Biochemist: The target is a NIPSNAP family containing protein from Flavobacteriaceae: MKLLLALLLLSIGSVLHAQSDEKISSMDFVKILDGNIEEARYYYQNNWRVLRKIAREKGYIHSYEVLERSAADSGQYDLVLITTYANRAQFEKREDHFQEIIKERGGLKLLNDKEPAEFRETLYSEDLQHWE

The starting binder is: MTDEEVFERIIEKYRKVMRKFARRLGMDPEEAADRAEEKLRALYEKEEGDVEAFSVVADMLFDRAWLAAQRTARREGLKAGGEELMRVLESGN

Structural biologist: Every structure and outcome here comes from computational prediction, not from measurement.

Biochemist: Would R74K bind better or worse than the starting design, our first parent?

Structural biologist: About the same, by prediction, so the parent stays. Arg74, on binder helix 3, only grazes target Leu123 and Tyr124, and lysine makes no steady contact. Elsewhere, binder Arg9 and Lys13 gain salt bridges to target Asp113 and Glu118, without evident benefit.

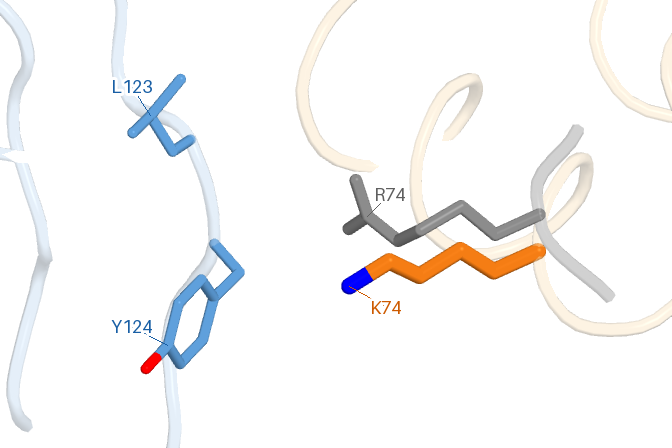
R74K beside target Leu123 and Tyr124, with the old side chain gray, the new one orange and target residues blue. Throughout, dashed lines are the polar contacts of just the one model drawn; the discussion ignores those that don't recur across predictions.

Biochemist: Does L67H with R74Y help or damage binding?

Structural biologist: Predicted binding suffers badly. Leu67, on binder helix 3, lies against target Thr122, Tyr124 and Ser125, whereas the mutant cannot be placed reliably on the target. Losing a hydrophobic contact may matter, but the two replacements cannot be separated.

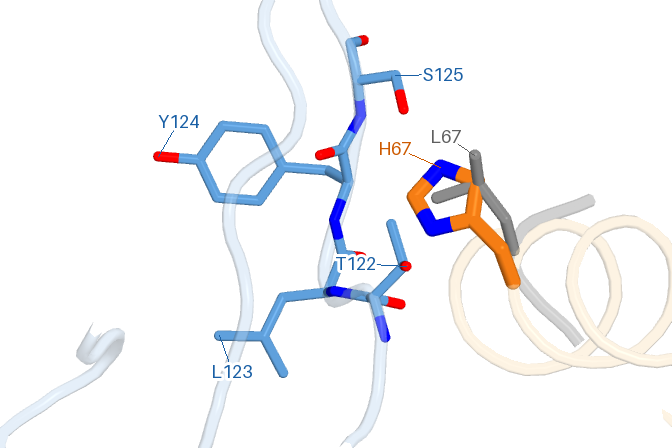
L67H with target Thr122, Leu123, Tyr124 and Ser125.

Biochemist: How would you describe the impact of Y14W?

Structural biologist: Negative, the prediction says. Tyr14, on binder helix 1, brushes target Glu115. Tryptophan rests against target Ala117 instead, while binder Asp59 loses its packing with target Tyr43. The larger ring may shift how the binder sits.

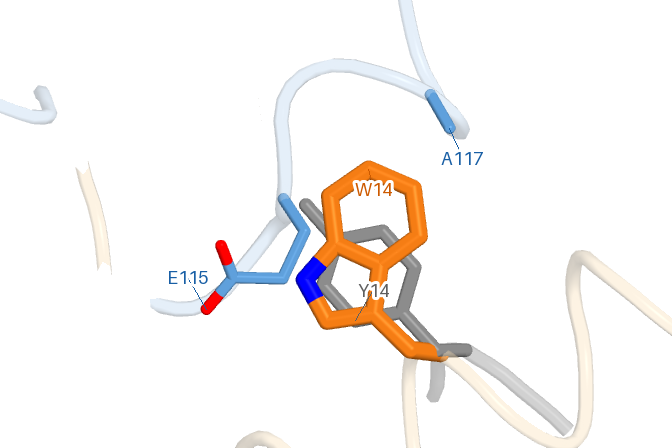
Y14W with target Glu115 and Ala117.

Biochemist: Would L67F with R74I give a stronger or weaker binder?

Structural biologist: Weaker, as modelled. Phenylalanine keeps target Thr122 and Tyr124 and trades Ser125 for Leu123, while isoleucine makes no lasting contact. Binder Ser55 gains a backbone hydrogen bond to target Leu108, but binder Gln70 loses its bond to target Thr122, and binder Trp66 its packing with target Glu121. Either replacement could be responsible.

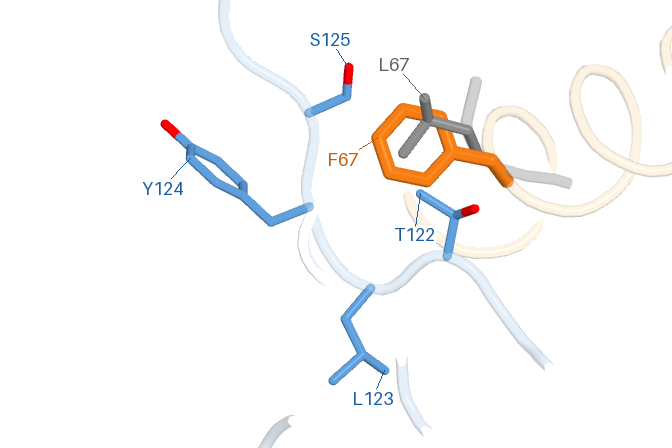
L67F with target Thr122, Leu123, Tyr124 and Ser125.

Biochemist: If I10H were built, would it beat the parent?

Structural biologist: Probably not; it is predicted to fall short. Ile10, on binder helix 1, lightly touches target Glu115, and histidine loses that touch, although binder Ser55 gains a hydrogen bond to the target's Leu108 backbone. These small changes don't clearly explain the drop.

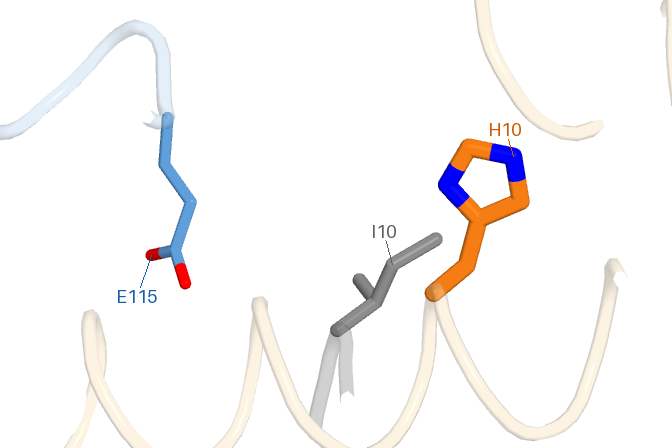
I10H with target Glu115.

Biochemist: What's the verdict on R23E?

Structural biologist: Favourable: predicted binding improves, and this mutant becomes the parent. Neither side chain at this helix 1 position steadily contacts the target, so the charge reversal presumably acts indirectly. Binder Arg9 gains a salt bridge to target Asp113, and binder Ile10 and Lys13 settle against target Glu115 and Glu118. Meanwhile, binder Glu52 and Val56 ease away from target Gly107 and Ile102.

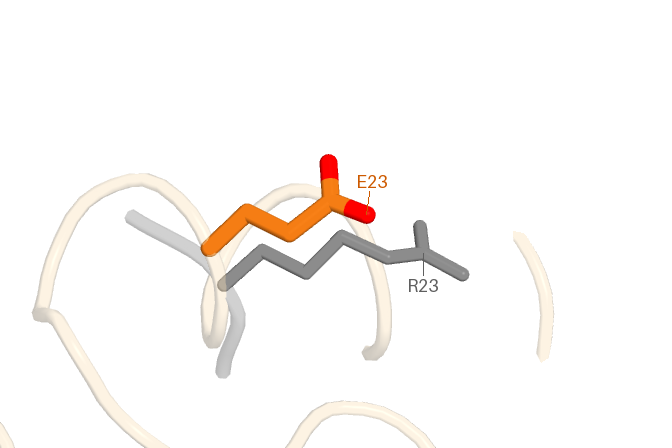
R23E, with no target residue close enough to draw.

Biochemist: Would V17L bind better or worse than this parent?

Structural biologist: Far worse, by prediction. Both side chains reach from helix 1 to target Ala117. With leucine, binder Val56 regains target Ile102, but binder Arg9 and Ile10 lose target Asp113 and Glu115. The longer side chain may wedge helix 1 away.

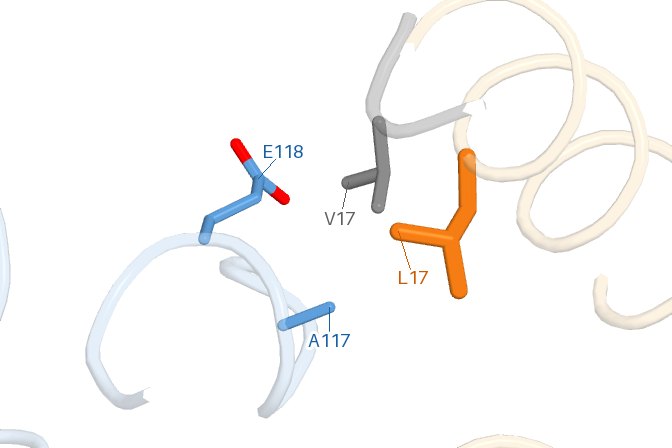
V17L with target Ala117 and Glu118.

Biochemist: Does V56A help or damage binding?

Structural biologist: Modelled binding suffers. Val56, on binder helix 3, nestles against the target's loop at Gly107 and Leu108. Alanine only skims these and nearby Ile102 and Gly106, suggesting it is too small to fill the space.

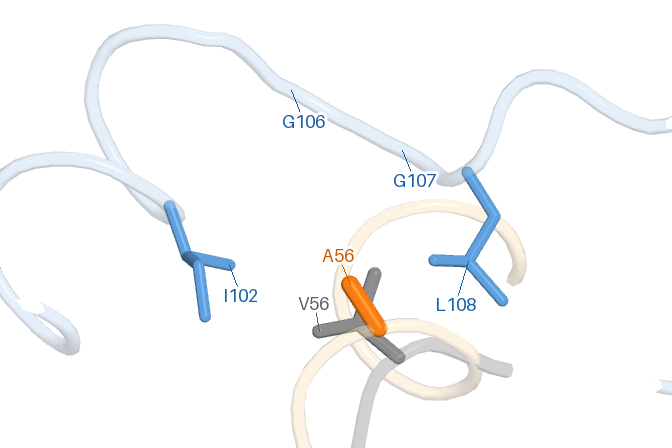
V56A with target Ile102, Gly106, Gly107 and Leu108.

Biochemist: What is the impact of E52D?

Structural biologist: Positive, the prediction says, so it is carried forward. Glu52, on binder helix 3, just reaches target Gly107, while aspartate fits against it. The same charge on a shorter side chain may suit this loop. Binder Lys20 also gains a salt bridge to target Asp34, though binder Lys13 loses its hydrogen bond to the target's Asp113 backbone.

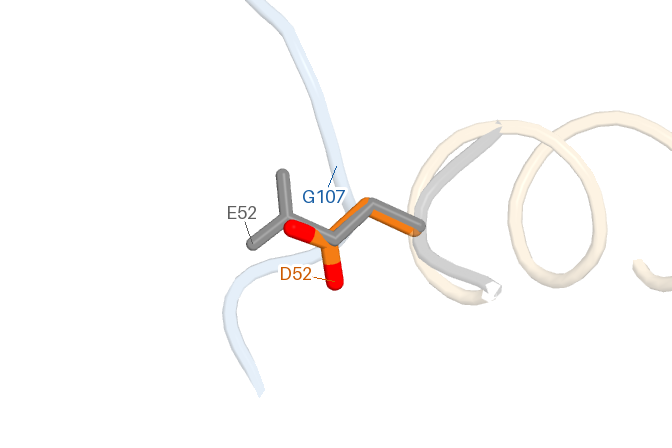
E52D with target Gly107.

Biochemist: Would R64K make a stronger or weaker binder?

Structural biologist: Neither; computed binding is comparable, and the parent stays. Both side chains are positive, and neither holds the target from this helix 3 position. Binder Arg71 gains a backbone hydrogen bond to target Ser125, while binder Lys13 loses its salt bridge to target Glu118.

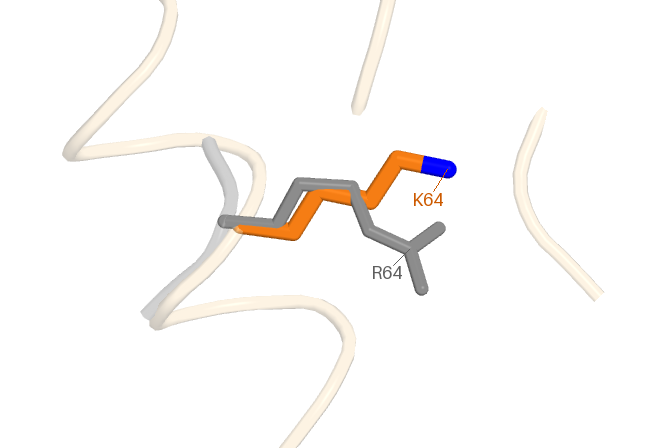
R64K, with no target residue close enough to draw.

Biochemist: Would V56A, built on the present parent, beat it?

Structural biologist: It is predicted to fall far short. Alanine keeps target Gly107 and Leu108 this time, so local contacts don't explain it. Despite some gains elsewhere, binder Tyr14 loses target Glu115, and binder Lys20 and Asp63 lose salt bridges to target Asp34 and Arg120. Perhaps the binder shifts to accommodate the smaller residue.

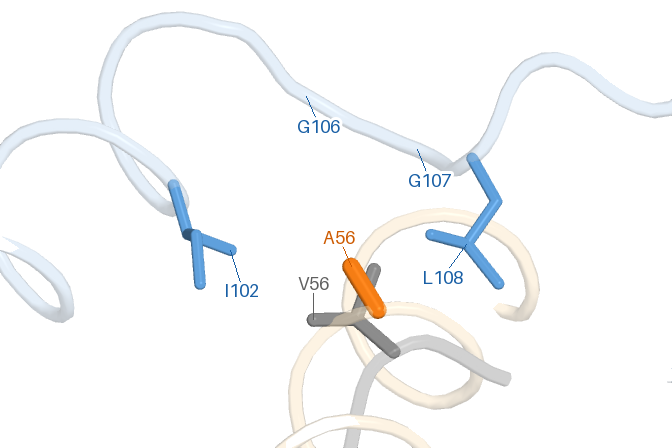
V56A with target Ile102, Gly106, Gly107 and Leu108.

Biochemist: What's the verdict on F21R with G82A?

Structural biologist: Favourable: predicted binding improves, and both join the parent. On binder helix 1, Phe21 has no steady target contact, while arginine brushes target Ala117 and Arg120. Position 82, on helix 4, makes none either way, and binder Lys20 loses its bridge to target Asp34. Alanine may stabilise its helix, but neither replacement can be credited alone.

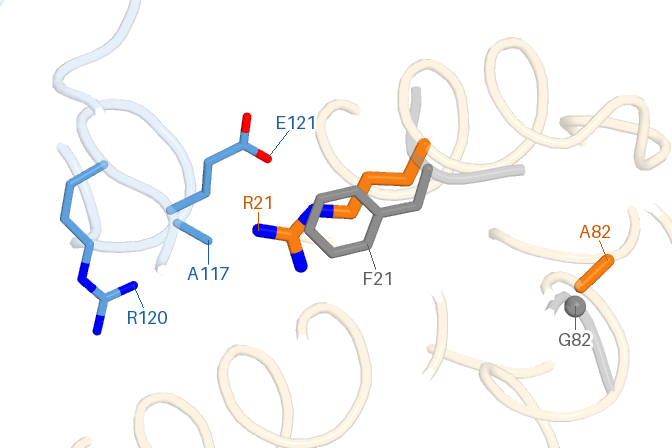
F21R and G82A with target Ala117, Arg120 and Glu121.

Biochemist: Would V17L bind better or worse in this background?

Structural biologist: Far worse, as modelled. Valine touches target Ala117 and Glu118, while leucine keeps only Ala117. Binder Lys13 also loses its packing with target Asp113, though binder Leu67 gains target Ser125. Large drops in both backgrounds suggest little room at position 17.

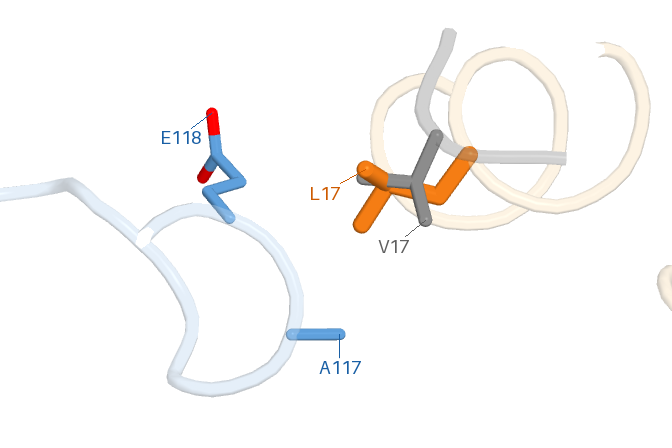
V17L with target Ala117 and Glu118.

Biochemist: Does Q70K help or damage binding?

Structural biologist: Predicted binding is stable, and the parent stays. Lysine keeps glutamine's hydrogen bond from helix 3 to the target's Thr122 backbone and adds a salt bridge to target Glu121. Binder Leu67 loses target Tyr124, however, which may cancel any gain.

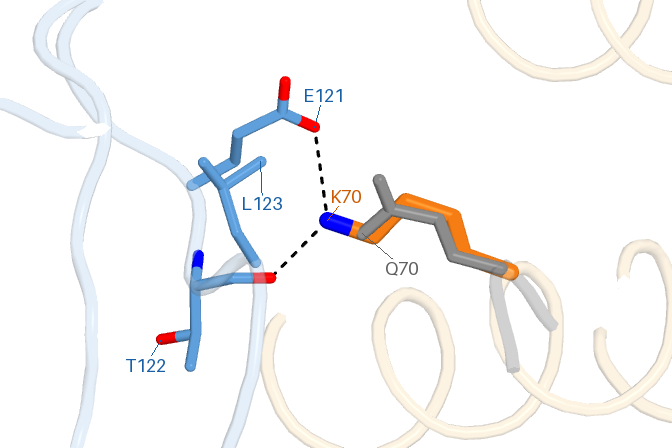
Q70K with target Glu121, Thr122 and Leu123.

Biochemist: How would you describe the impact of D63A with L67V?

Structural biologist: Negative, by prediction. Asp63, on binder helix 3, forms a salt bridge with target Arg120 and hydrogen bonds with the backbone and side chain of target Thr122. Alanine merely grazes that arginine. Valine at 67 keeps target Thr122 but misses Tyr124. Either loss could contribute.

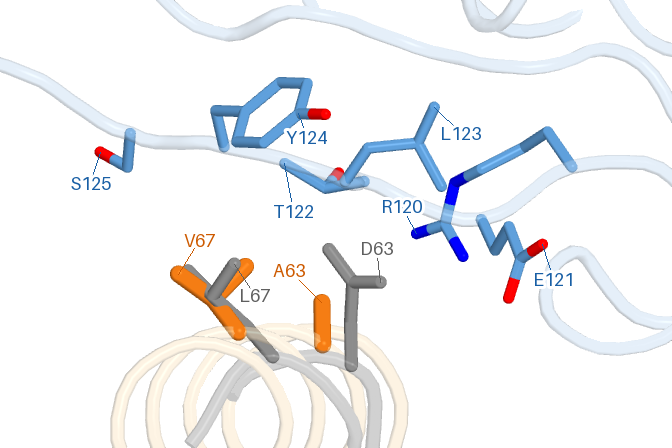
D63A and L67V with the target strand from Arg120 to Ser125.

Biochemist: Would K20F with D59I be stronger or weaker?

Structural biologist: Weaker, as computed. Asp59, on binder helix 3, has a hydrogen bond to target Tyr43 and a salt bridge to target Arg120. Isoleucine can make neither, and lies against target Pro116 and Ala117. Binder Asp63 loses contacts too, and phenylalanine on helix 1 gives up lysine's light touch on target Asp34. I suspect the lost carboxylate, but it isn't isolated.

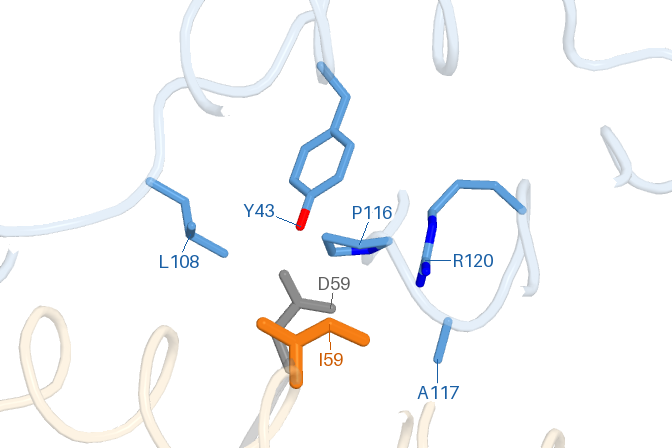
D59I with target Tyr43, Leu108, Pro116, Ala117 and Arg120.

Biochemist: If L67N were built, would it beat the parent?

Structural biologist: Probably not; it is expected to fall short. Leucine's packing with target Thr122 and Tyr124 gives way to hydrogen bonds with the target backbone at Thr122 and Leu123. Binder Lys13, Met60 and Gln70 also lose interactions with target Glu118, Ile102 and Thr122, respectively. Polar bonds seem a poor substitute for hydrophobic contact here.

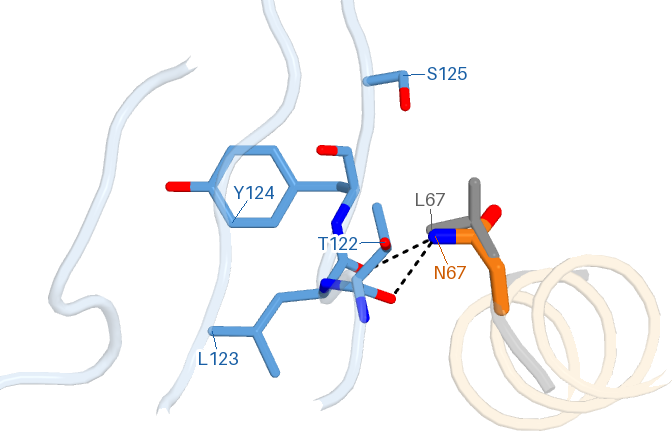
L67N with target Thr122, Leu123, Tyr124 and Ser125.

Biochemist: Which design is best overall?

Structural biologist: The one carrying F21R, R23E, E52D and G82A, predicted to bind far better than the start, with a confidently modelled interface: MTDEEVFERIIEKYRKVMRKRAERLGMDPEEAADRAEEKLRALYEKEEGDVDAFSVVADMLFDRAWLAAQRTARREGLKAGAEELMRVLESGN

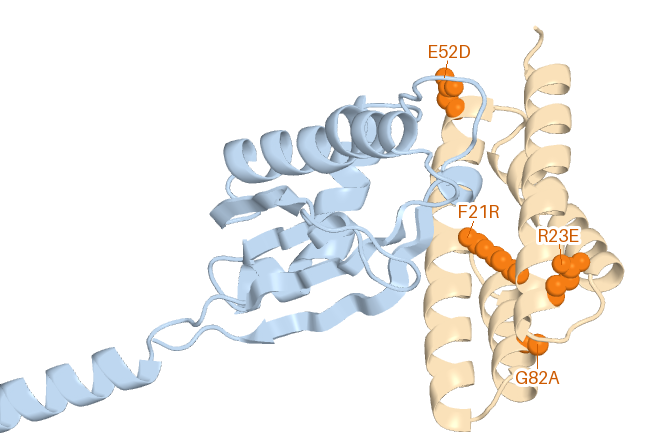
The final complex, with the target pale blue, the binder pale orange and side chains that differ from the start as orange spheres.

Biochemist: What does this target want from a binder?

Structural biologist: The predictions favour an interface carried by helices 1 and 3. On helix 3, they favour aspartates at 59 and 63 facing target Arg120, with hydrogen bonds to target Tyr43 and Thr122, though neither is replaced alone. Binder Asp52 and Val56 suit the target loop around Gly107, and binder Leu67 supplies a medium-sized hydrophobic group against target Thr122 and Tyr124. Binder Trp66 engages target Glu121, and position 70 offers a hydrogen bond donor to the target backbone.

On helix 1, they favour compact Val17 against target Ala117, with positive Lys13 and Arg24 meeting the target's acidic Asp113, Glu118 and Glu121. Positions without steady contact, such as 23, can matter too.

They argue against enlarging binder residues 14 or 17, shrinking 56, placing histidine at 10 or making 67 polar. An added salt bridge or hydrogen bond is no guarantee of better predicted binding.